The binder covers a mostly nonpolar face of the target, where helix residues, the ends of neighbouring strands and a phenylalanine-bearing loop come together, with a few polar groups at the rim. The target is the 6-phosphogluconate dehydrogenase NADP-binding domain-containing protein from Mesangiospermae. The binder is a 67-residue minibinder with three helices. Complexes and binding outcomes alike come from computer models, not from measurements.

Target: MASPAPAPPAAAAGTTPPLRIGLAGLTSMGQNLALNIAEKGFPISVYNRTAAKVDATVSRAAKEGALPVLGHRYPRAFVLSLVRPHTVVLLVQAGRAVDATIDALVPYLDARDAIVDSGNEWY

Starting binder: QPSQKEQLLAIAKELLKIMKKYAEETGDKKLQKKYNKFLKKFKEFEEKVKNGDVSDEDLLKFFKKFI

In the starting model, helix 1 of the binder does most of the work. Its Leu15 sits against the target's Leu33, Ile37 and Val89, Ile11 against Leu91 and Ser118, and Tyr22 against Phe42 and Pro43. Leu31 on helix 2 covers Gly41 and Phe42, and Phe63 on helix 3 reaches Leu33. Each variant below is built on the current lead.

## Trial 1: positions 18, 60 and 64

The replacements are Ile18 to Leu, Leu60 to Ile and Lys64 to Met. Ile18 packs on the target's Ile21 and Thr87, Leu60 touches nothing steadily, and Lys64 only grazes Asn36. Together, the replacements are predicted to be beneficial to binding, and the variant becomes the current lead. Leu18 keeps the same contacts and Ile60 still has none. Met64 now packs on Asn32, and its backbone hydrogen-bonds to Asn36. Trading a charged side chain for a nonpolar one at 64 may help, though the three changes are not separated.

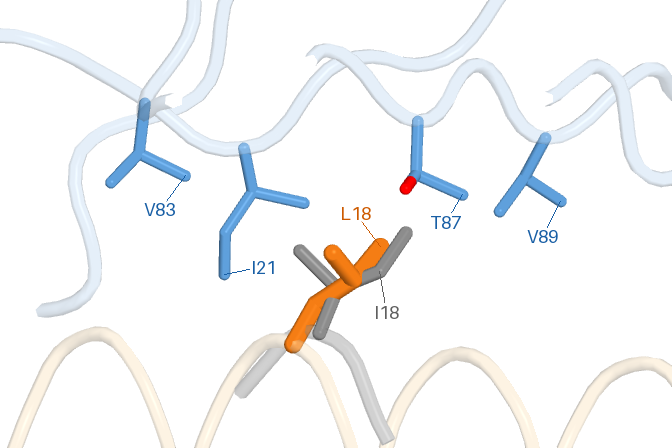
Ile18 to Leu near the target's Ile21 and Thr87, with the old side chain in gray, the new one in orange and target residues in blue. Dashes in these pictures mark polar contacts in a single prediction; the text goes by what most predictions agree on, which may be fewer bonds.

## Trial 2: positions 7, 14 and 63

This variant combines Gln7 to Leu, Glu14 to Ser and Phe63 to Leu. In the lead, Gln7 lies on the target's Ser118, Glu14 on Val116 and Phe63 on Leu33. With these replacements, the modelled interface becomes much weaker, and the current lead stays. The model settles on no reliable pose, so there are no new contacts to read. Leu7 would set a nonpolar side chain beside polar Ser118, a possible cost, but the blame cannot be assigned.

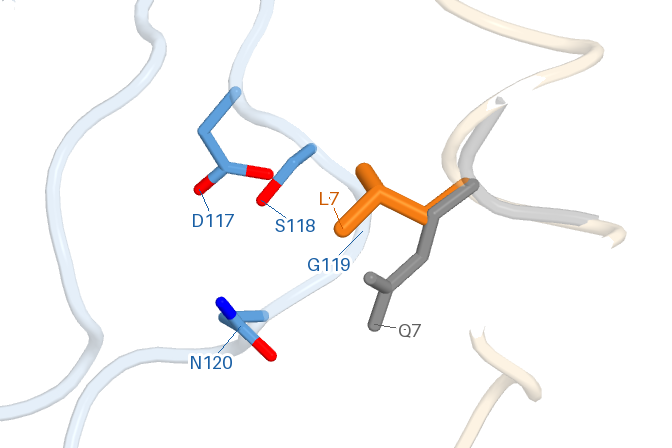
Gln7 to Leu beside the target's Asp117 and Ser118, with the variant laid onto the earlier pose.

## Trial 3: positions 25 and 66

Glu25 to Pro falls in helix 1 and Phe66 to Val in helix 3. Glu25 lightly touches the target's Val83 and Arg84, and Phe66 lightly touches Lys40. For this pair, the model expects binding to fall, so the lead is unchanged. Pro25 loses its contact, while Val66 still brushes Lys40. Elsewhere, Tyr22 gains Leu19 and Lys34 gains Lys40. Proline fits poorly within a helix, which may outweigh those gains.

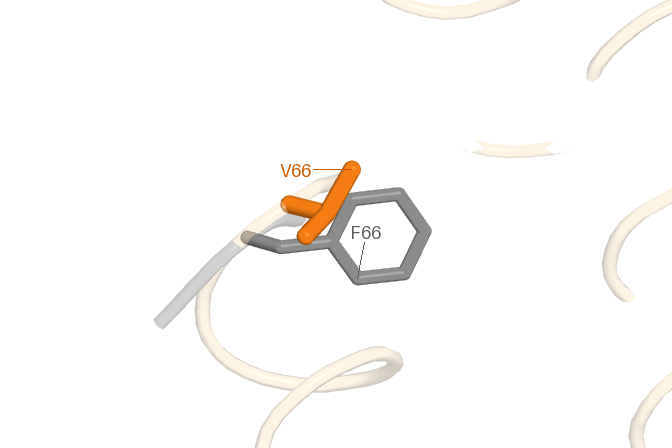
Phe66 to Val, with no target residue close enough to be drawn.

## Trial 4: positions 15 and 31

Leu15 to Gln and Leu31 to Ala both alter nonpolar contacts. Leu15 packs on the target's Leu33, Ile37 and Val89, and Leu31 on Gly41 and Phe42. What this variant is predicted to do to binding, relative to the current lead, is reduce it greatly. It is not carried forward. No dependable pose emerges. A polar side chain at 15 and a much smaller one at 31 would both cover this nonpolar surface less well, a likely but unseparated cause.

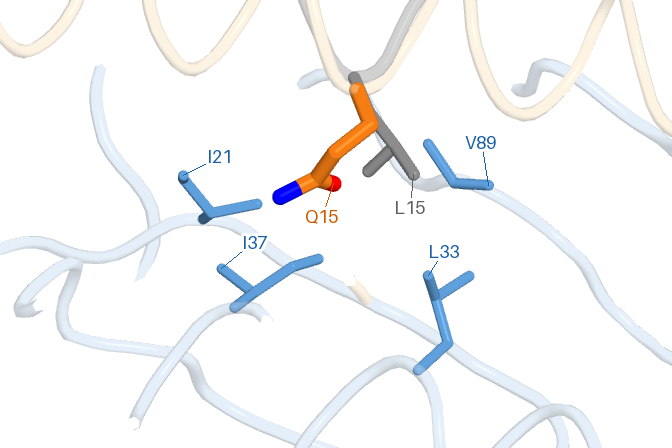
Leu15 to Gln near the target's Leu33, Ile37 and Val89, with the variant laid onto the earlier pose.

## Trial 5: positions 21 and 38

The replacements are Lys21 to Glu and Phe38 to Ile. Lys21 packs on the target's Val83 and its side chain hydrogen-bonds to the backbone of Arg84; Phe38 has no steady contact. According to the prediction, the pair makes the binder better at holding the target, and this is the new current lead. Glu21 forms a salt bridge with Arg20, and Ile38 packs on Lys40. Leu8 also gains Trp122, Glu14 gains Thr87 and Met19 gains Ile37. Opposite charges at 21 and Arg20 offer a plausible reason, although Ile38 may contribute.

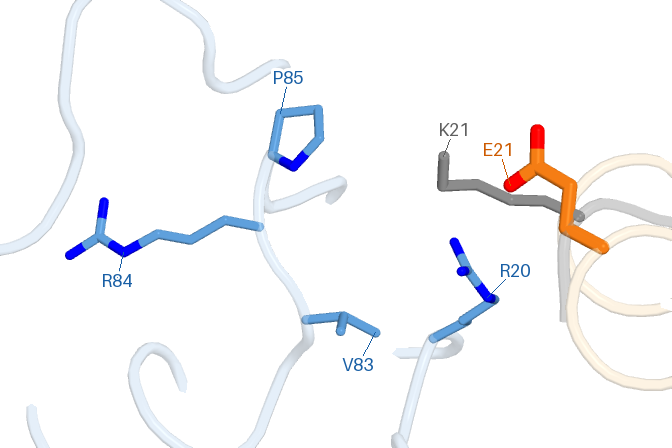
Lys21 to Glu near the target's Arg20 and Arg84.

## Trial 6: positions 18, 63 and 66

Here Leu18 to Ile comes with Phe63 to Lys and Phe66 to Tyr. Leu18 packs on the target's Arg20, Ile21 and Thr87, Phe63 grazes Leu33, and the backbone of Phe66 hydrogen-bonds to Lys40. The combination is predicted to be strongly detrimental to binding, so the current lead remains. Ile18 keeps all its contacts, and Lys63 packs on Met29 and Trp122. Tyr66 loses the Lys40 bond. These changes do not explain so large a drop.

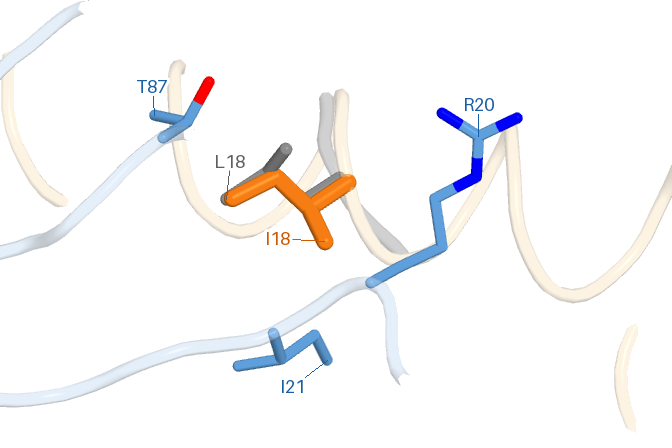
Leu18 to Ile against the target's Arg20, Ile21 and Thr87.

## Trial 7: positions 31 and 67

Leu31 to Trp is paired with Ile67 to Tyr. Leu31 covers the target's Gly41 and Phe42, and Ile67, in the closing loop, rests on Leu33. Under these replacements, the interface is expected to become much weaker, and the lead does not change. The variant gives no trustworthy pose. Trp31 is far bulkier than leucine, so crowding is possible, but neither change is isolated.

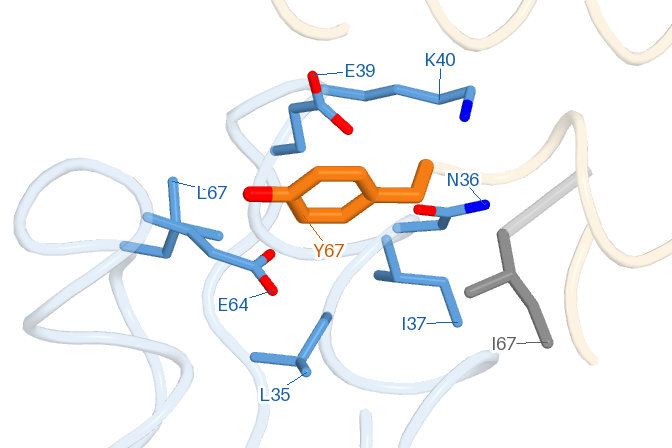
Ile67 to Tyr near the target's Asn36, Ile37 and Lys40, with the variant laid onto the earlier pose.

## Trial 8: positions 2, 34 and 63

The replacements are Pro2 to Ile, Lys34 to Asn and Phe63 to Glu. Pro2 has no steady contact, Lys34 packs on the target's Lys40, and Phe63 grazes Leu33. The model expects binding to hold about level, and the variant is not carried forward. Ile2 lightly meets Asn120, Asn34's side chain hydrogen-bonds to the backbone of Lys40, and Glu63 packs on Met29. Phe66 gains Ile37, but Ile67 loses Leu33. Gains and losses may simply offset each other.

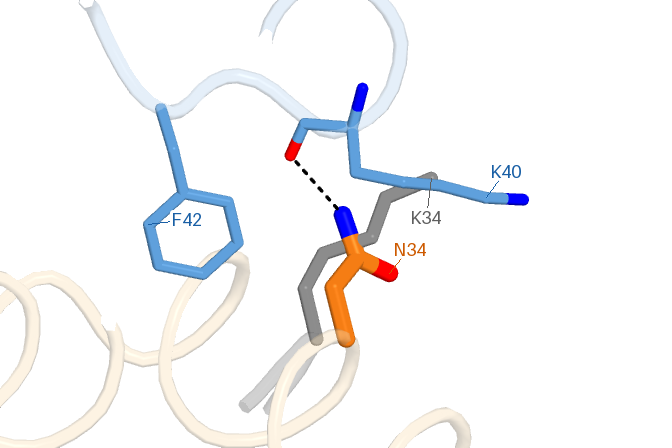
Lys34 to Asn near the target's Lys40 and Phe42.

## Trial 9: positions 7 and 19

Gln7 to Val and Met19 to Val are both on helix 1. Gln7 packs on the target's Ser118, and Met19 on Ile37 and Phe42. Relative to the current lead, what this variant does to predicted binding is reduce it by a wide margin, so the lead stands. Its pose is too uncertain to yield contacts. Valine is shorter than methionine and may reach Ile37 and Phe42 less well, but the change at 7 could matter too.

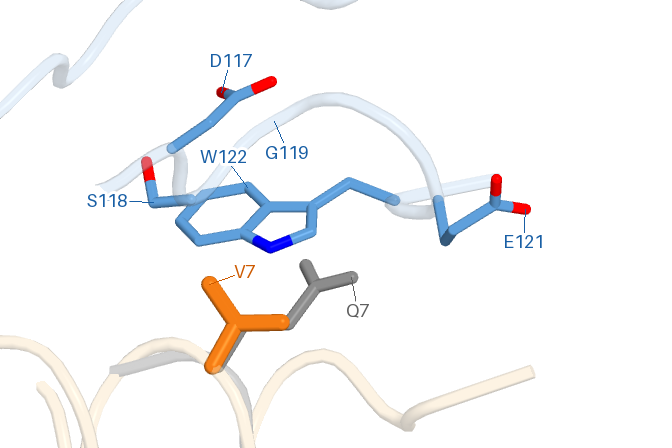
Gln7 to Val beside the target's Ser118 and Gly119, with the variant laid onto the earlier pose.

## Trial 10: positions 25 and 63

The pair is Glu25 to Gln and Phe63 to Asn. Glu25 makes a salt bridge with the target's Arg20; Phe63 only grazes Leu33. The prediction makes this binder no better or worse at holding the target, and the lead is kept. Gln25 barely contacts Arg20. Asn63 packs on Met29, with a side-chain hydrogen bond to that residue's backbone and a backbone bond to Asn36. Leu8 trades Trp122 for Met29, among other small shifts. The new hydrogen bonds may compensate for the lost charge pair.

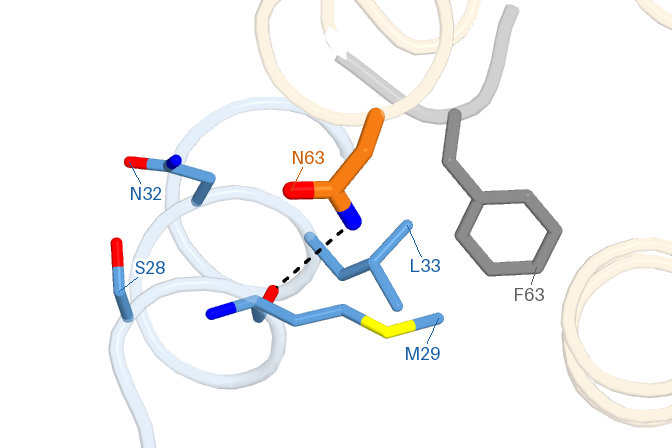
Phe63 to Asn near the target's Met29 and Leu33.

## Trial 11: positions 15 and 25

Leu15 to Ile is joined by Glu25 to Gln. Leu15 packs on the target's Leu33, Ile37 and Val89, and Glu25 pairs with Arg20. Together the replacements are predicted to be inconsequential for binding, and the current lead remains. Ile15 keeps Leu33 and Ile37 but drops Val89, while Gln25 makes only light contacts. Tyr22 shifts from Phe42 to Arg20, and Lys34 gains Phe42. Isoleucine is as nonpolar as leucine and similar in size, which probably limits the cost.

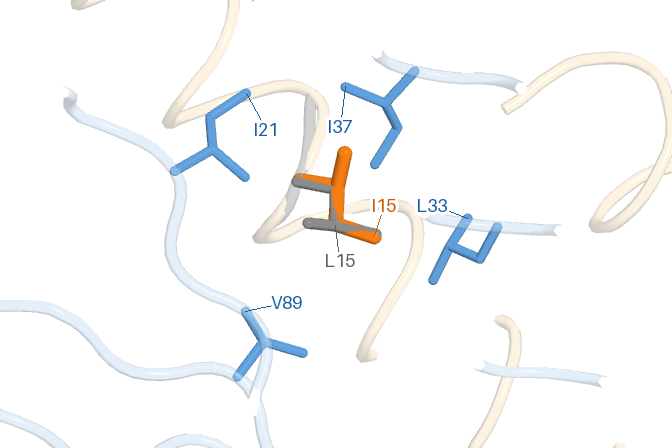
Leu15 to Ile near the target's Leu33, Ile37 and Val89.

## Trial 12: positions 22 and 67

This variant carries Tyr22 to His and Ile67 to Leu. Tyr22 packs on the target's Phe42 and Pro43, and Ile67 on Leu33. With both replaced, the modelled interface becomes much weaker, and the lead is retained. The binder adopts a different pose: His22 packs on Trp122 and its side chain hydrogen-bonds to that residue's backbone, while the backbone of Leu67 bonds to Asn120. Histidine is smaller and more polar than tyrosine, so it may suit Phe42 and Pro43 less well.

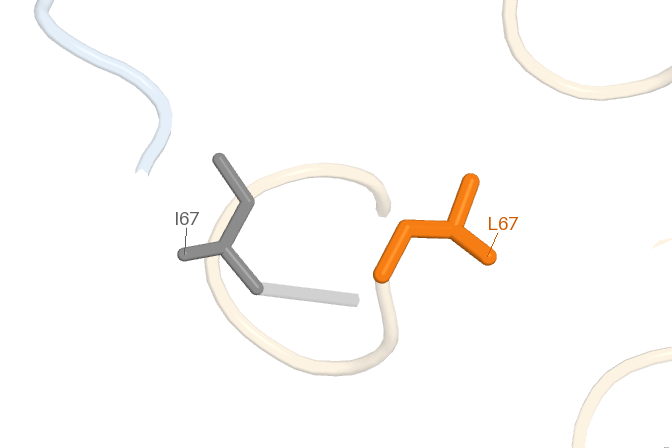
Ile67 to Leu, with the old binder laid onto the new pose and no target residue close enough to be drawn.

## Trial 13: positions 8 and 34

The replacements are Leu8 to Trp and Lys34 to Thr. Leu8 packs on the target's Trp122, and Lys34 on Lys40. For this pair, the model expects binding to rise, and the variant becomes the current lead. Trp8 covers both Met29 and Trp122, while Thr34 packs on Phe42. The larger aromatic side chain at 8 probably covers more nonpolar surface, though Thr34 may share the credit.

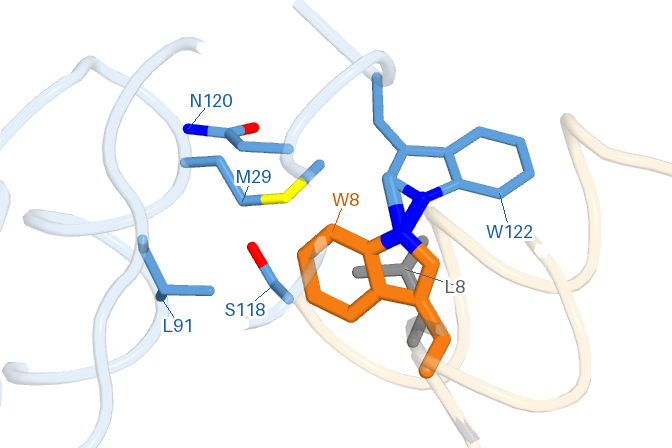
Leu8 to Trp near the target's Met29 and Trp122.

## Trial 14: positions 21 and 60

Glu21 to Ile and Ile60 to Met are tried together. Glu21 packs on the target's Arg20 and forms a salt bridge with it; Ile60 packs on Met29. What this does to predicted binding, relative to the current lead, is essentially nothing, so the lead is unchanged. Ile21 still packs on Arg20 without the salt bridge, and Met60 stays on Met29. Leu15 gains Leu33 and Tyr22 gains Arg20, which may make up for the lost charge pair.

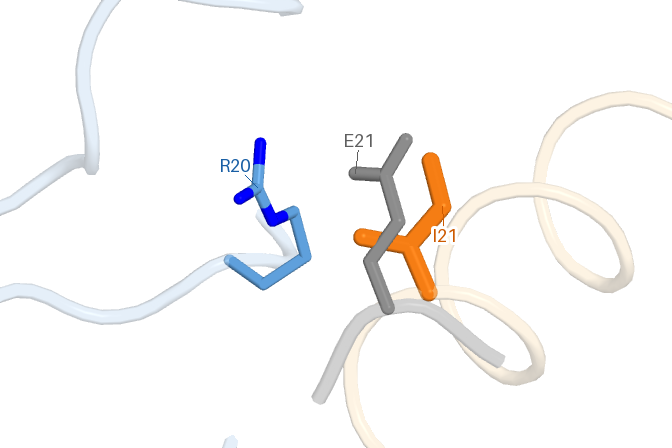
Glu21 to Ile against the target's Arg20.

## Trial 15: positions 7 and 67

Gln7 to Arg is combined with Ile67 to Phe. Gln7 packs on the target's Ser118, and Ile67 only brushes Lys40. According to the prediction, the replacements make the binder better at holding the target, and the variant takes over as the current lead. Arg7 forms a salt bridge with Asp117 and packs on Ser118 and Gly119. Phe67 packs on Leu33, with backbone hydrogen bonds to Ile37 and Lys40. Opposite charges at one end and a larger nonpolar side chain at the other both look favourable, but are not separated.

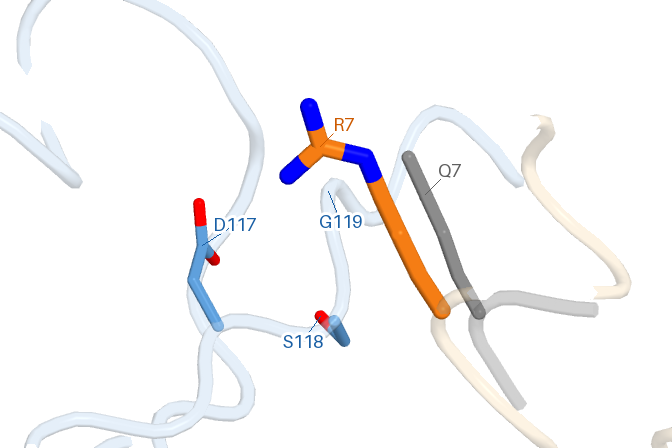
Gln7 to Arg near the target's Asp117, Ser118 and Gly119.

## Trial 16: positions 11 and 15

Ile11 to Asp and Leu15 to Val fall in the middle of helix 1. Ile11 packs on the target's Val89, Val116 and Ser118, and Leu15 on Ile37. The pair is predicted to be severely detrimental to binding, and the lead stays in place. Asp11 hydrogen-bonds to Ser118 but loses Val89, and Val15 only grazes Ile37 and Val89. A charge beside two valines is a likely penalty that the new hydrogen bonds do not repay, though the smaller Val15 may add to it.

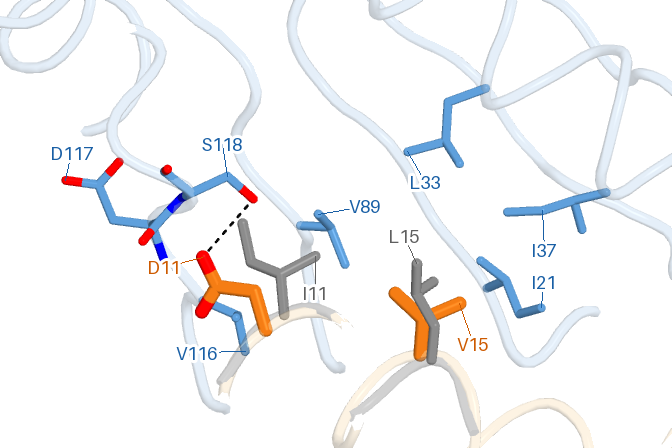
Ile11 to Asp and Leu15 to Val near the target's Ile37, Val89, Val116 and Ser118.

## Trial 17: positions 14 and 66

The replacements are Glu14 to Val and Phe66 to Leu. Glu14 packs on the target's Thr87 and Val116, and Phe66 lightly touches Lys40. Under this pair, the interface is predicted to become stronger, and the variant is the new current lead. Val14 stays on Val116, while Leu66 has no steady contact. Leu15 gains Val89 and Phe67 gains Ile37, although Arg7 loses its salt bridge with Asp117. A nonpolar side chain suits Val116 better than a charged one, a probable but unisolated reason.

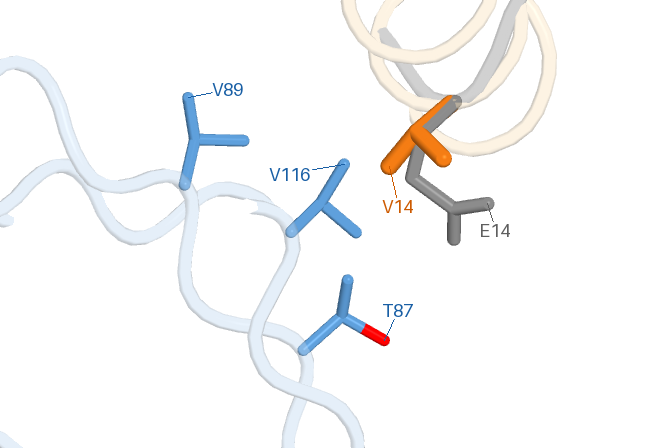
Glu14 to Val near the target's Thr87 and Val116.

## Trial 18: positions 11 and 21

Ile11 to Met is paired with Glu21 to Asp. Ile11 packs on the target's Val89, Val116 and Ser118, and Glu21 holds Arg20 through a salt bridge. The model expects binding to hold about level, so the variant is not carried forward. Met11 keeps its contacts and adds Leu91 and Asp117. Asp21 still packs on Arg20 but loses the salt bridge, perhaps because its side chain is shorter. The wider contact at 11 may balance that loss.

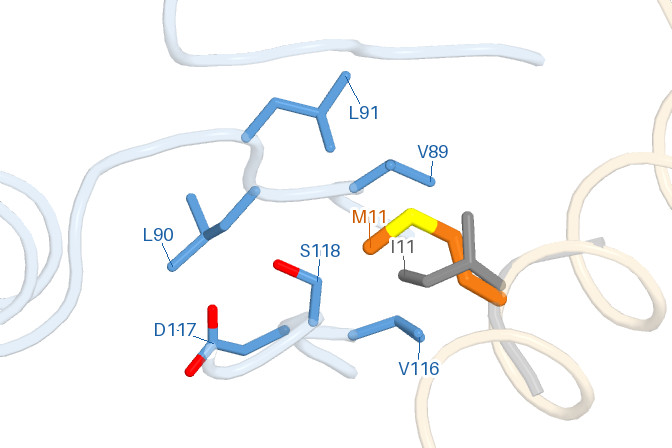
Ile11 to Met near the target's Val89, Leu91, Val116 and Ser118.

## The best design and what the target wants

The best design is the variant with Val14 and Leu66, predicted to bind far better than the starting binder.

Final binder: QPSQKERWLAIAKVLLKLMKEYAEETGDKKLQKTYNKILKKFKEFEEKVKNGDVSDEDLIKFFMKLF

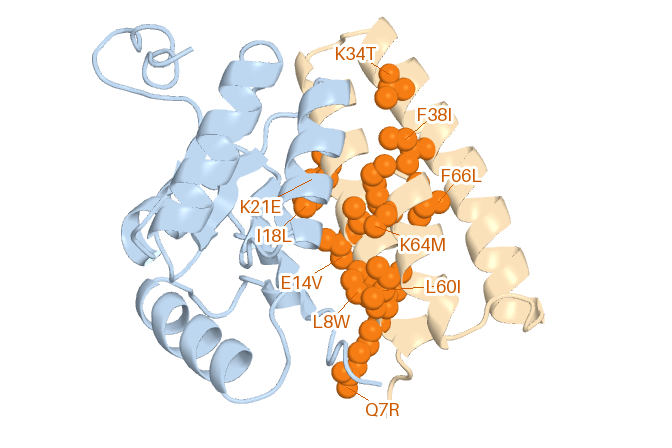
The whole final complex, with the target in pale blue, the binder in pale orange and the changed side chains as orange spheres.

The predictions favor a nonpolar stripe along helix 1. Position 11 accepts isoleucine or methionine against the target's Val89 and Val116, and position 15 accepts leucine or isoleucine against Ile37. Asp11 and Gln15 both appear in much weaker variants, so polar or charged side chains are best avoided there. Trp8 and Val14 extend the stripe over Met29 and Val116.

Around the target's Phe42, the lead keeps Met19, Tyr22 and Leu31. Every replacement tried at these positions comes with a large predicted loss, always alongside another change, so keeping them is the cautious choice.

At the rim, Glu21 and Glu25 can pair with the target's Arg20. That charge helps less than it might seem to: variants without one of these salt bridges hold level when something else changes too. Proline at 25 is better avoided. At 7, arginine is favored over leucine or valine, even though its salt bridge with Asp117 is absent from the final model.

On the far side, Met64 and Phe67 cover Leu33. Position 63 tolerates glutamate or asparagine in some combinations, while position 66 gives no clear rule. Because nearly every lesson comes from replacements made together, each is a modelled preference still to be tested one change at a time.